# Designing a minibinder against ribonuclease VapC

A phenylalanine in a loop of the bacterial ribonuclease VapC sits at the centre of this target site, with arginines and an aspartate nearby. Everything said here about binding, structures and outcomes alike, comes from computational prediction rather than measurement.

Target sequence: MARAVSSPLSRQALFVDTAGWMAMADAADPAHQASRRERDLCLEGGGNLVSTDYVIDETLTLIRVRLGLRAAAEWWAQIDASFRIRWERIDASRAEKARTRFFEWTDKDFSFTDCTSFVVMQELGLAKALTTDRHFSQAGFETVPRVPDRRRQYSLGE

Starting 90-residue binder: EKWKKAVEKAKKVEDEEDFFSLLDALEGLDEKELKKLANNREFRELFRKYIDKFDIDEAEVFEESKKKGTFITWLEFLKLMRKWYRKRRR

Predicted starting complex, target first:
Amino acid sequence: MARAVSSPLSRQALFVDTAGWMAMADAADPAHQASRRERDLCLEGGGNLVSTDYVIDETLTLIRVRLGLRAAAEWWAQIDASFRIRWERIDASRAEKARTRFFEWTDKDFSFTDCTSFVVMQELGLAKALTTDRHFSQAGFETVPRVPDRRRQYSLGE
Amino acid sequence: EKWKKAVEKAKKVEDEEDFFSLLDALEGLDEKELKKLANNREFRELFRKYIDKFDIDEAEVFEESKKKGTFITWLEFLKLMRKWYRKRRR
């Protein structure tokens, strides 16, 4: 059992971004098995997955585009029903903080959704994200899985 | 409906005694009512808040399940909470 340090959830929880959800959903993704292993380790240890409404909306759309409507429906049904996924809402306050960071980071290519995720992670004291995207480590967060071949995300998605 | 009364009760929880009173109320719900409660988003938000506020050890609750390390639905979780509470109440 993981223990909370700054909030009841922080040490047990694993933030999942769009790239992480896609890696777990798409069997052709090079990080598929490693990402699902990290998810399973978190859940087996008593932790929960954390994501935001912005990430979930983005992921739902991307699954439909890349894997089809049926895959999107199946993914949504699992996510919506699950106790093990905590949805964090991007309210007006979080959105404003994210906009400030988005425009202040002139030397980083973070998406607005990334910035909302960073705000949530900082507010909740989450240190670790399940992602294949380099942006989270650039923002100072630990990332899993440790996938040697992140070149697809790194060279394409920046 | 009993599940709607449980939602209203959840809105009024202030201390741990109130939370245990809410858990008692869940015992009175049949499968159909519990499923409706488990699908109510407002109840989900409140219940999570109380689990955090009252330091409920989720790992202990999950030990009532054979499916550790997989997704557990809200309905399954509420059933586990009732099982966990029954042991604590005695």
């Amino acid at each position: 059992m993981a223990r909370a340090v700054s909030s009841p959830l922080s040490r047990q929880a694993l933030f999942v971004d769009t790239a992480g959800w896609m890696a777990m959903a798409d069997a052709a993704d090079p990080a598929h098995q490693a990402s699902r292993r990290e998810r399973d380790l978190c859940l087996e240890g008593g932790g929960n997955l954390v994501s935001t409404d912005y990430v979930i909306d983005e992921t739902l759309t991307l699954i439909r585009v890349r894997l089809g409507l049926r895959a999107a429906a199946e993914w949504w049904a699992q996510i919506d029903a699950s106790f093990r996924i905590r949805w964090e809402r991007i309210d007006a306050s979080r959105a404003e903080k994210a906009r400030t960071r988005f425009f202040e980071w002139t030397d980083k290519d973070f998406s607005f959704t990334d910035c909302t995720s960073f705000v949530v992670m900082q507010e909740l004291g989450l240190a670790k994200a399940l992602t294949t995207d380099r942006h989270f480590s650039q923002a100072g967060f630990e990332t899993v899985p440790r996938v040697p071949d992140r070149r697809r995300q790194y060279s394409l998605g920046e | 409906e009993k599940w709607k009364k449980a939602v209203e009760k959840a809105k009024k929880v202030e201390d741990e005694e109130d939370f245990f009173s809410l858990l008692d109320a869940l015992e009175g719900l049949d499968e159909k009512e519990l499923k409706k409660l488990a699908n109510n988003r407002e109840f989900r938000e409140l219940f999570r808040k109380y689990i955090d506020k009252f330091d409920i050890d989720e790992a202990e609750v999950f030990e009532e399940s054979k499916k550790k390390g997989t997704f557990i639905t809200w309905l399954e979780f509420l059933k586990l909470m009732r099982k966990w509470y029954r042991k604590r109440r005695r």

That phenylalanine, the target's Phe83, starts out surrounded by the binder's Arg48 and Ile51 (helix 4), Glu58 and Phe62 (helix 5), and Trp74 and Phe77 (helix 6). Each trial makes substitutions in the incumbent, the best design so far, and they carry forward only if the result ranks better.

1. What do R44G and I72A do? The design ranks far worse. Binder Arg44, on helix 4, had hydrogen-bonded to the backbone of target Asp80, while loop residue Ile72 lay against target Arg84. Trimming both side chains plausibly removes support, but no reliable pose emerges to confirm this.

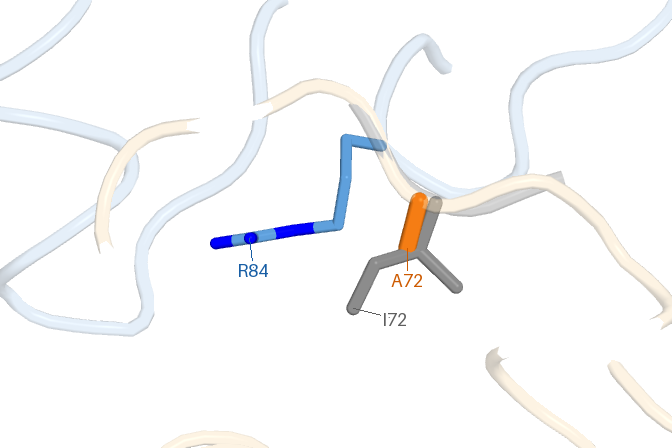
I72A is shown near target Arg84, with the old side chain gray, the new one orange and the target blue. Only one of the repeated predictions is pictured each time, with dashes for its possible hydrogen bonds; the text follows the consensus of the predictions, so the two can differ.

2. How do R48Y, F71Y and W74I fare? They are far inferior by the score. Binder Arg48 and Trp74 had flanked target Phe83, and loop residue Phe71 had nestled against a patch including target Leu43, Leu49 and Ile85. The variant cannot be placed confidently, leaving the cause unresolved.

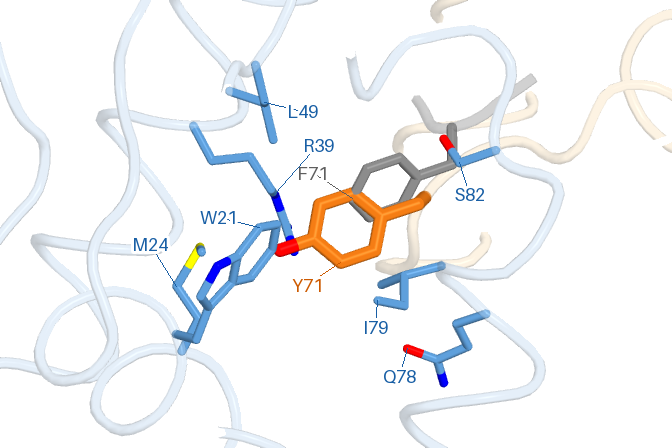
F71Y is shown among target residues including Arg39, Leu49 and Gln78.

3. Do E58T and I72M change anything? The ranking stays about level. Binder Thr58 gives up glutamate's contacts with target Asn48, Phe83 and Arg86, apparently at little net cost. Met72 still touches target Arg84 and keeps the backbone hydrogen bond to Phe83, which needs no particular side chain.

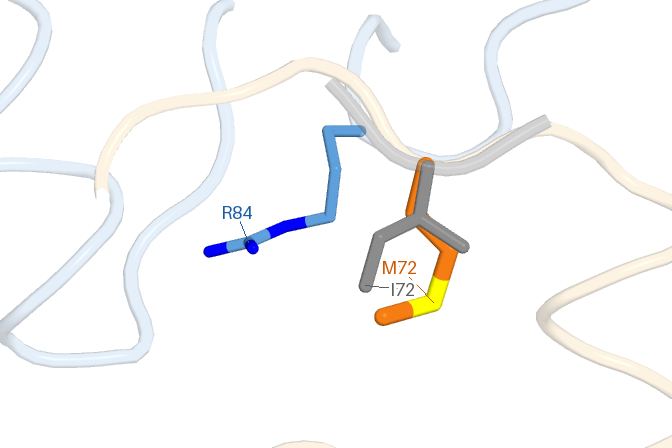
I72M appears beside target Arg84.

4. What follows from R41Q, D57N and F62I? The design ranks about the same. Neutral Gln41, on binder helix 4, loses the salt bridge to target Asp80, and the smaller Ile62 reaches target Arg84 but no longer Phe83. Binder loop position 57 makes no lasting contact either way.

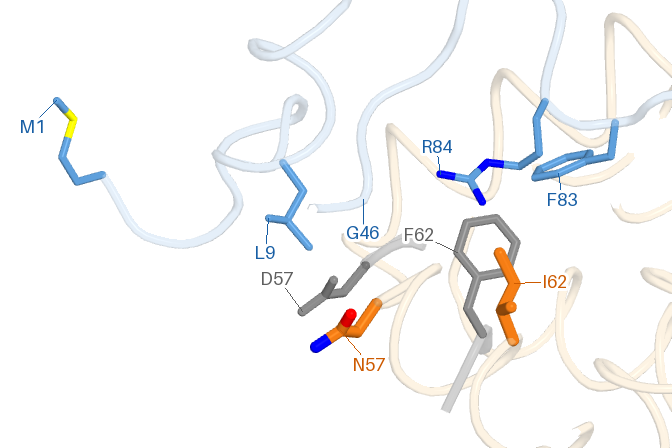
F62I and D57N are drawn with target residues including Gly46, Phe83 and Arg84.

5. What about I51L with F62I? This pair ranks better and enters the incumbent. Binder Leu51 rests against target Phe83 as isoleucine did, and Ile62 again keeps only target Arg84. Leucine's shape may suit the aromatic ring better, though I51L is not tested alone.

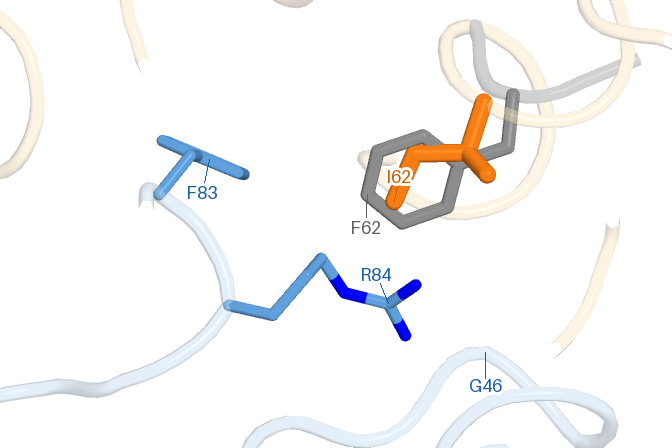
F62I is shown with target Gly46, Phe83 and Arg84.

6. Where do E58T, A59Q and L75F leave the design? It is inferior by the score. Binder Thr58 loses the hydrogen bond to target Asn48 and the contact with Phe83. Neighbouring position 59 still only grazes target Gly46, and position 75, on helix 6, makes no stable contact. Since E58T is tolerated in trial 3, these losses do not fully explain the decline.

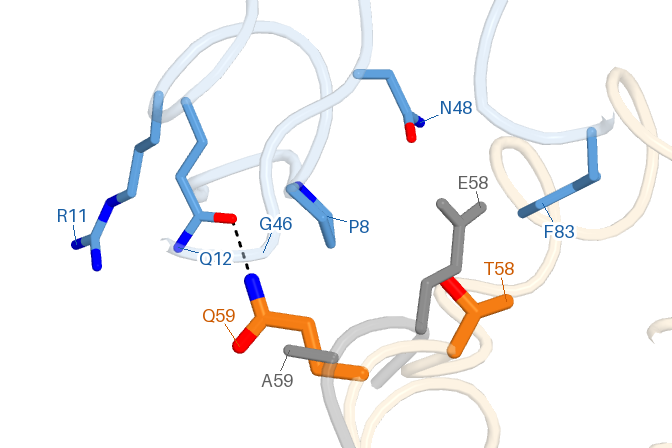
E58T and A59Q appear with target residues including Gly46, Asn48 and Phe83.

7. What comes of T70F and R82K? The result roughly ties with the incumbent. Where binder Thr70 only brushed target Leu43, the new ring lies against target Leu49, Ile79, Ile85 and their neighbours. Binder Phe71 meanwhile loses Leu49 and Ile85, suggesting that one ring merely replaces another. Position 82, on binder helix 6, stays out of contact.

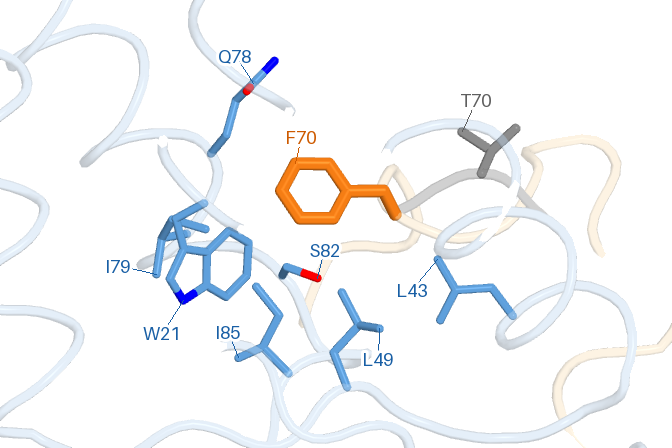
T70F is drawn among target residues including Leu49, Ile79 and Ile85.

8. How does the design respond to R48H and E58R? It ranks far worse. Binder His48 still touches target Phe83 and Arg86 but lacks arginine's hydrogen bond to the Phe83 backbone. Arg58 drops the bond to target Asn48 and brings positive charge near Arg86. Both lost bonds and repulsion may contribute.

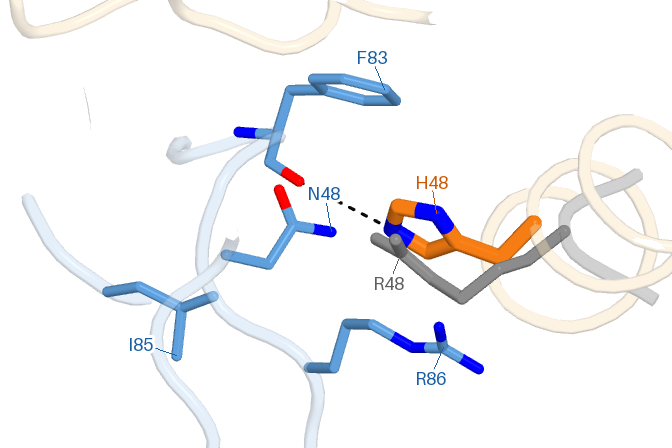
R48H is shown with target Asn48, Phe83, Ile85 and Arg86.

9. What happens with I72L and L75F? The variant is superior by the score and becomes the incumbent. Binder Leu72 retains isoleucine's backbone bond to target Phe83 and its contact with Arg84, while Phe75, like the leucine before it, has no steady partner on the target. These contacts do not explain the gain.

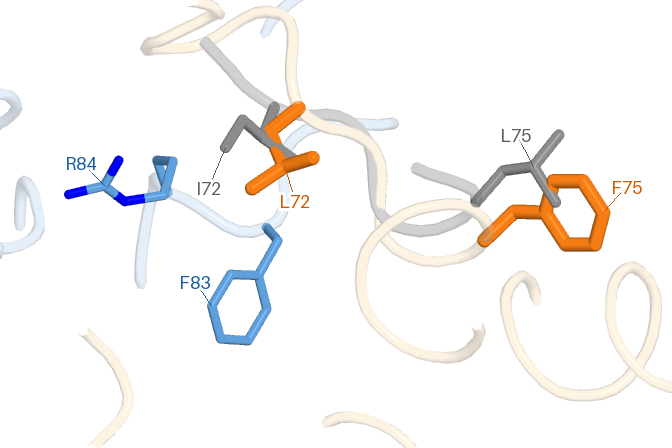
I72L and L75F appear with target Phe83 and Arg84.

10. How do R48L and F77M compare? They rank worse. Both binder positions still touch target Phe83, but leucine cannot supply the hydrogen bonds that the incumbent's Arg48 donates to the backbone of target Phe83 and Ile85. Salt bridges from binder Asp52 and Glu58 to target Arg86 also vanish, suggesting a disrupted polar network.

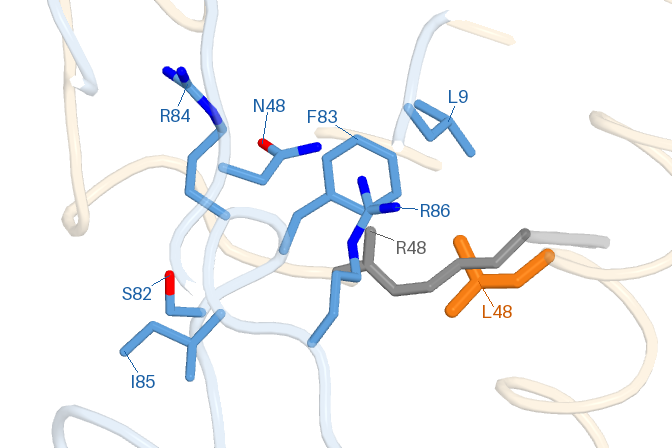
R48L is drawn with target residues including Phe83, Ile85 and Arg86.

11. What is the effect of R44G, E45R and R48I? The design is far inferior by the score. Binder helix 4 loses Arg44's bond to target Asp80, Glu45's salt bridge to target Arg89, and Arg48's bonds to the target backbone. Ile48 touches only target Arg86. Glycine may also loosen the helix, but the effects cannot be separated.

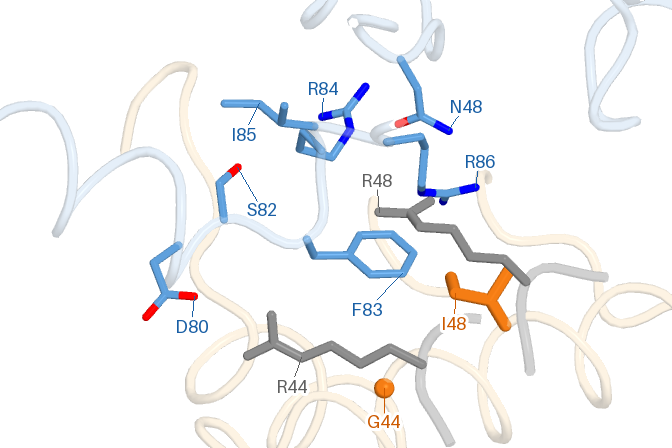
R48I and R44G are shown with target residues including Asp80, Phe83 and Arg86.

12. What do A59Q, F71N and R90Q bring? They rank better, and the incumbent takes all three. Binder Gln59 settles against target Gly46, which alanine scarcely reached. Asn71 gives up phenylalanine's remaining contact, with target Gln78, and terminal position 90 stays uninvolved. Elsewhere, binder Lys68 gains a backbone hydrogen bond to target Arg84, Arg41 meets target Trp87, and Leu72 meets target Phe83. The loop may sit better, though no single substitution can claim the gain.

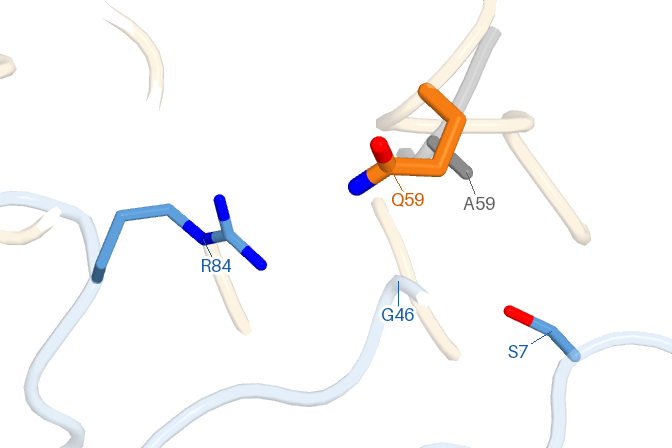
A59Q appears with target Ser7, Gly46 and Arg84.

13. How do E45L and I56G turn out? The pair is inferior by the score. Uncharged Leu45 cannot keep the binder's salt bridge to target Arg89. Loop position 56 has no steady contact before or after, though glycine may add flexibility. Binder Lys68 and Thr70 also lose their hydrogen bonds to the target.

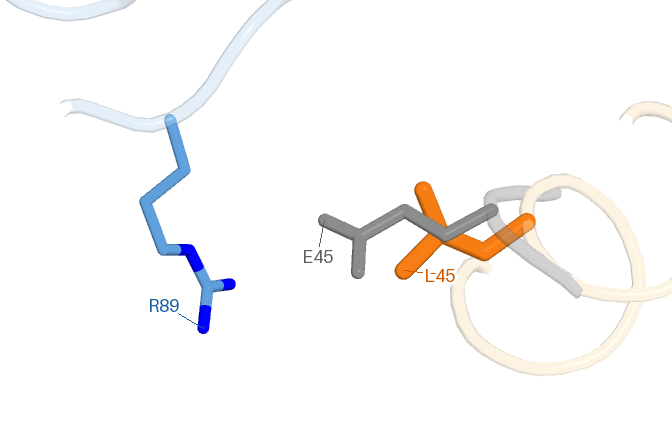
E45L is shown beside target Arg89.

14. What results from L51F and D52G? The variant ranks far worse. The binder loses Leu51's contact with target Phe83 and Asp52's salt bridge to Arg86, and it shifts so that Phe51 meets target Ser7 and Leu9. Extra bulk, lost charge or glycine in a helix could each be responsible.

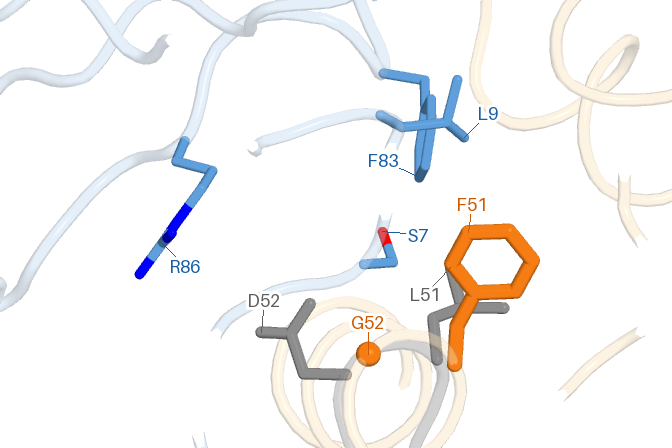
L51F and D52G are drawn with target Ser7, Leu9, Phe83 and Arg86.

15. Where do R48Q, Q59E and T70H land? By the score, they are far inferior. Binder Gln48 loses the bond to target Phe83, and Glu59 leaves target Gly46. His70 trades threonine's hydrogen bonds with target Gln78 and Ser82 for contact with Leu43. The binder moves, plausibly because several polar anchors go at once.

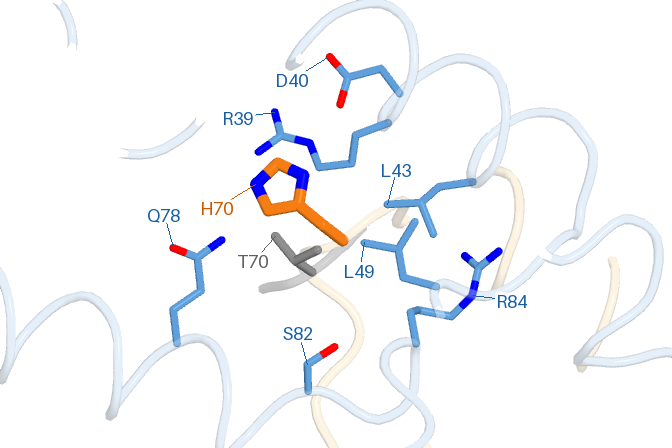
T70H appears among target residues including Leu43, Gln78 and Ser82.

The best design overall comes from trial 12. It carries I51L, A59Q, F62I, F71N, I72L, L75F and R90Q, ranks far better than the start, and has a confidently predicted interface.

Final sequence: EKWKKAVEKAKKVEDEEDFFSLLDALEGLDEKELKKLANNREFRELFRKYLDKFDIDEQEVIEESKKKGTNLTWFEFLKLMRKWYRKRRQ

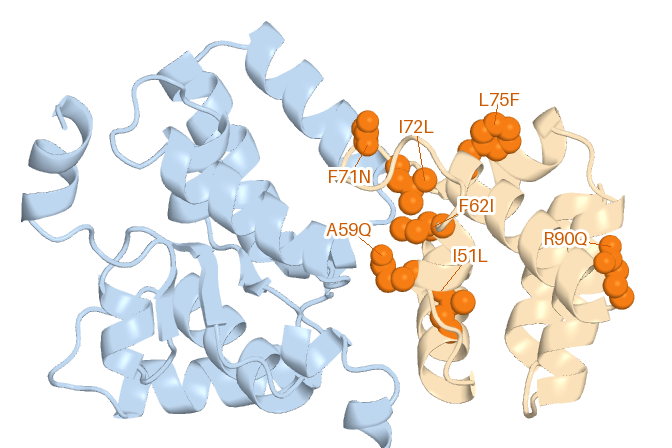
The final complex shows the target in pale blue and the binder in pale orange, with side chains that differ from the start as orange spheres.

The predictions favor a hydrophobic cradle for target Phe83, built from binder Leu51, Leu72, Trp74 and Phe77, with backbone bonds from positions 72 and 74 to target Phe83 and Ala81. They also favor arginine at binder position 48, bonding to the target backbone: every variant replacing it ranks worse, although each carries other substitutions too.

Around that core, the favored binder pairs acidic Glu45 and Asp52 with target Arg89 and Arg86, Arg44 with target Asp80, Gln59 with target Gly46, and small, polar Thr70 with target Gln78 and Ser82. Aromatic rings at binder positions 62 and 71 appear dispensable. Judging from combined substitutions, the things to avoid are glycine in helix 4, extra bulk at position 51, and added positive charge facing the target's arginines.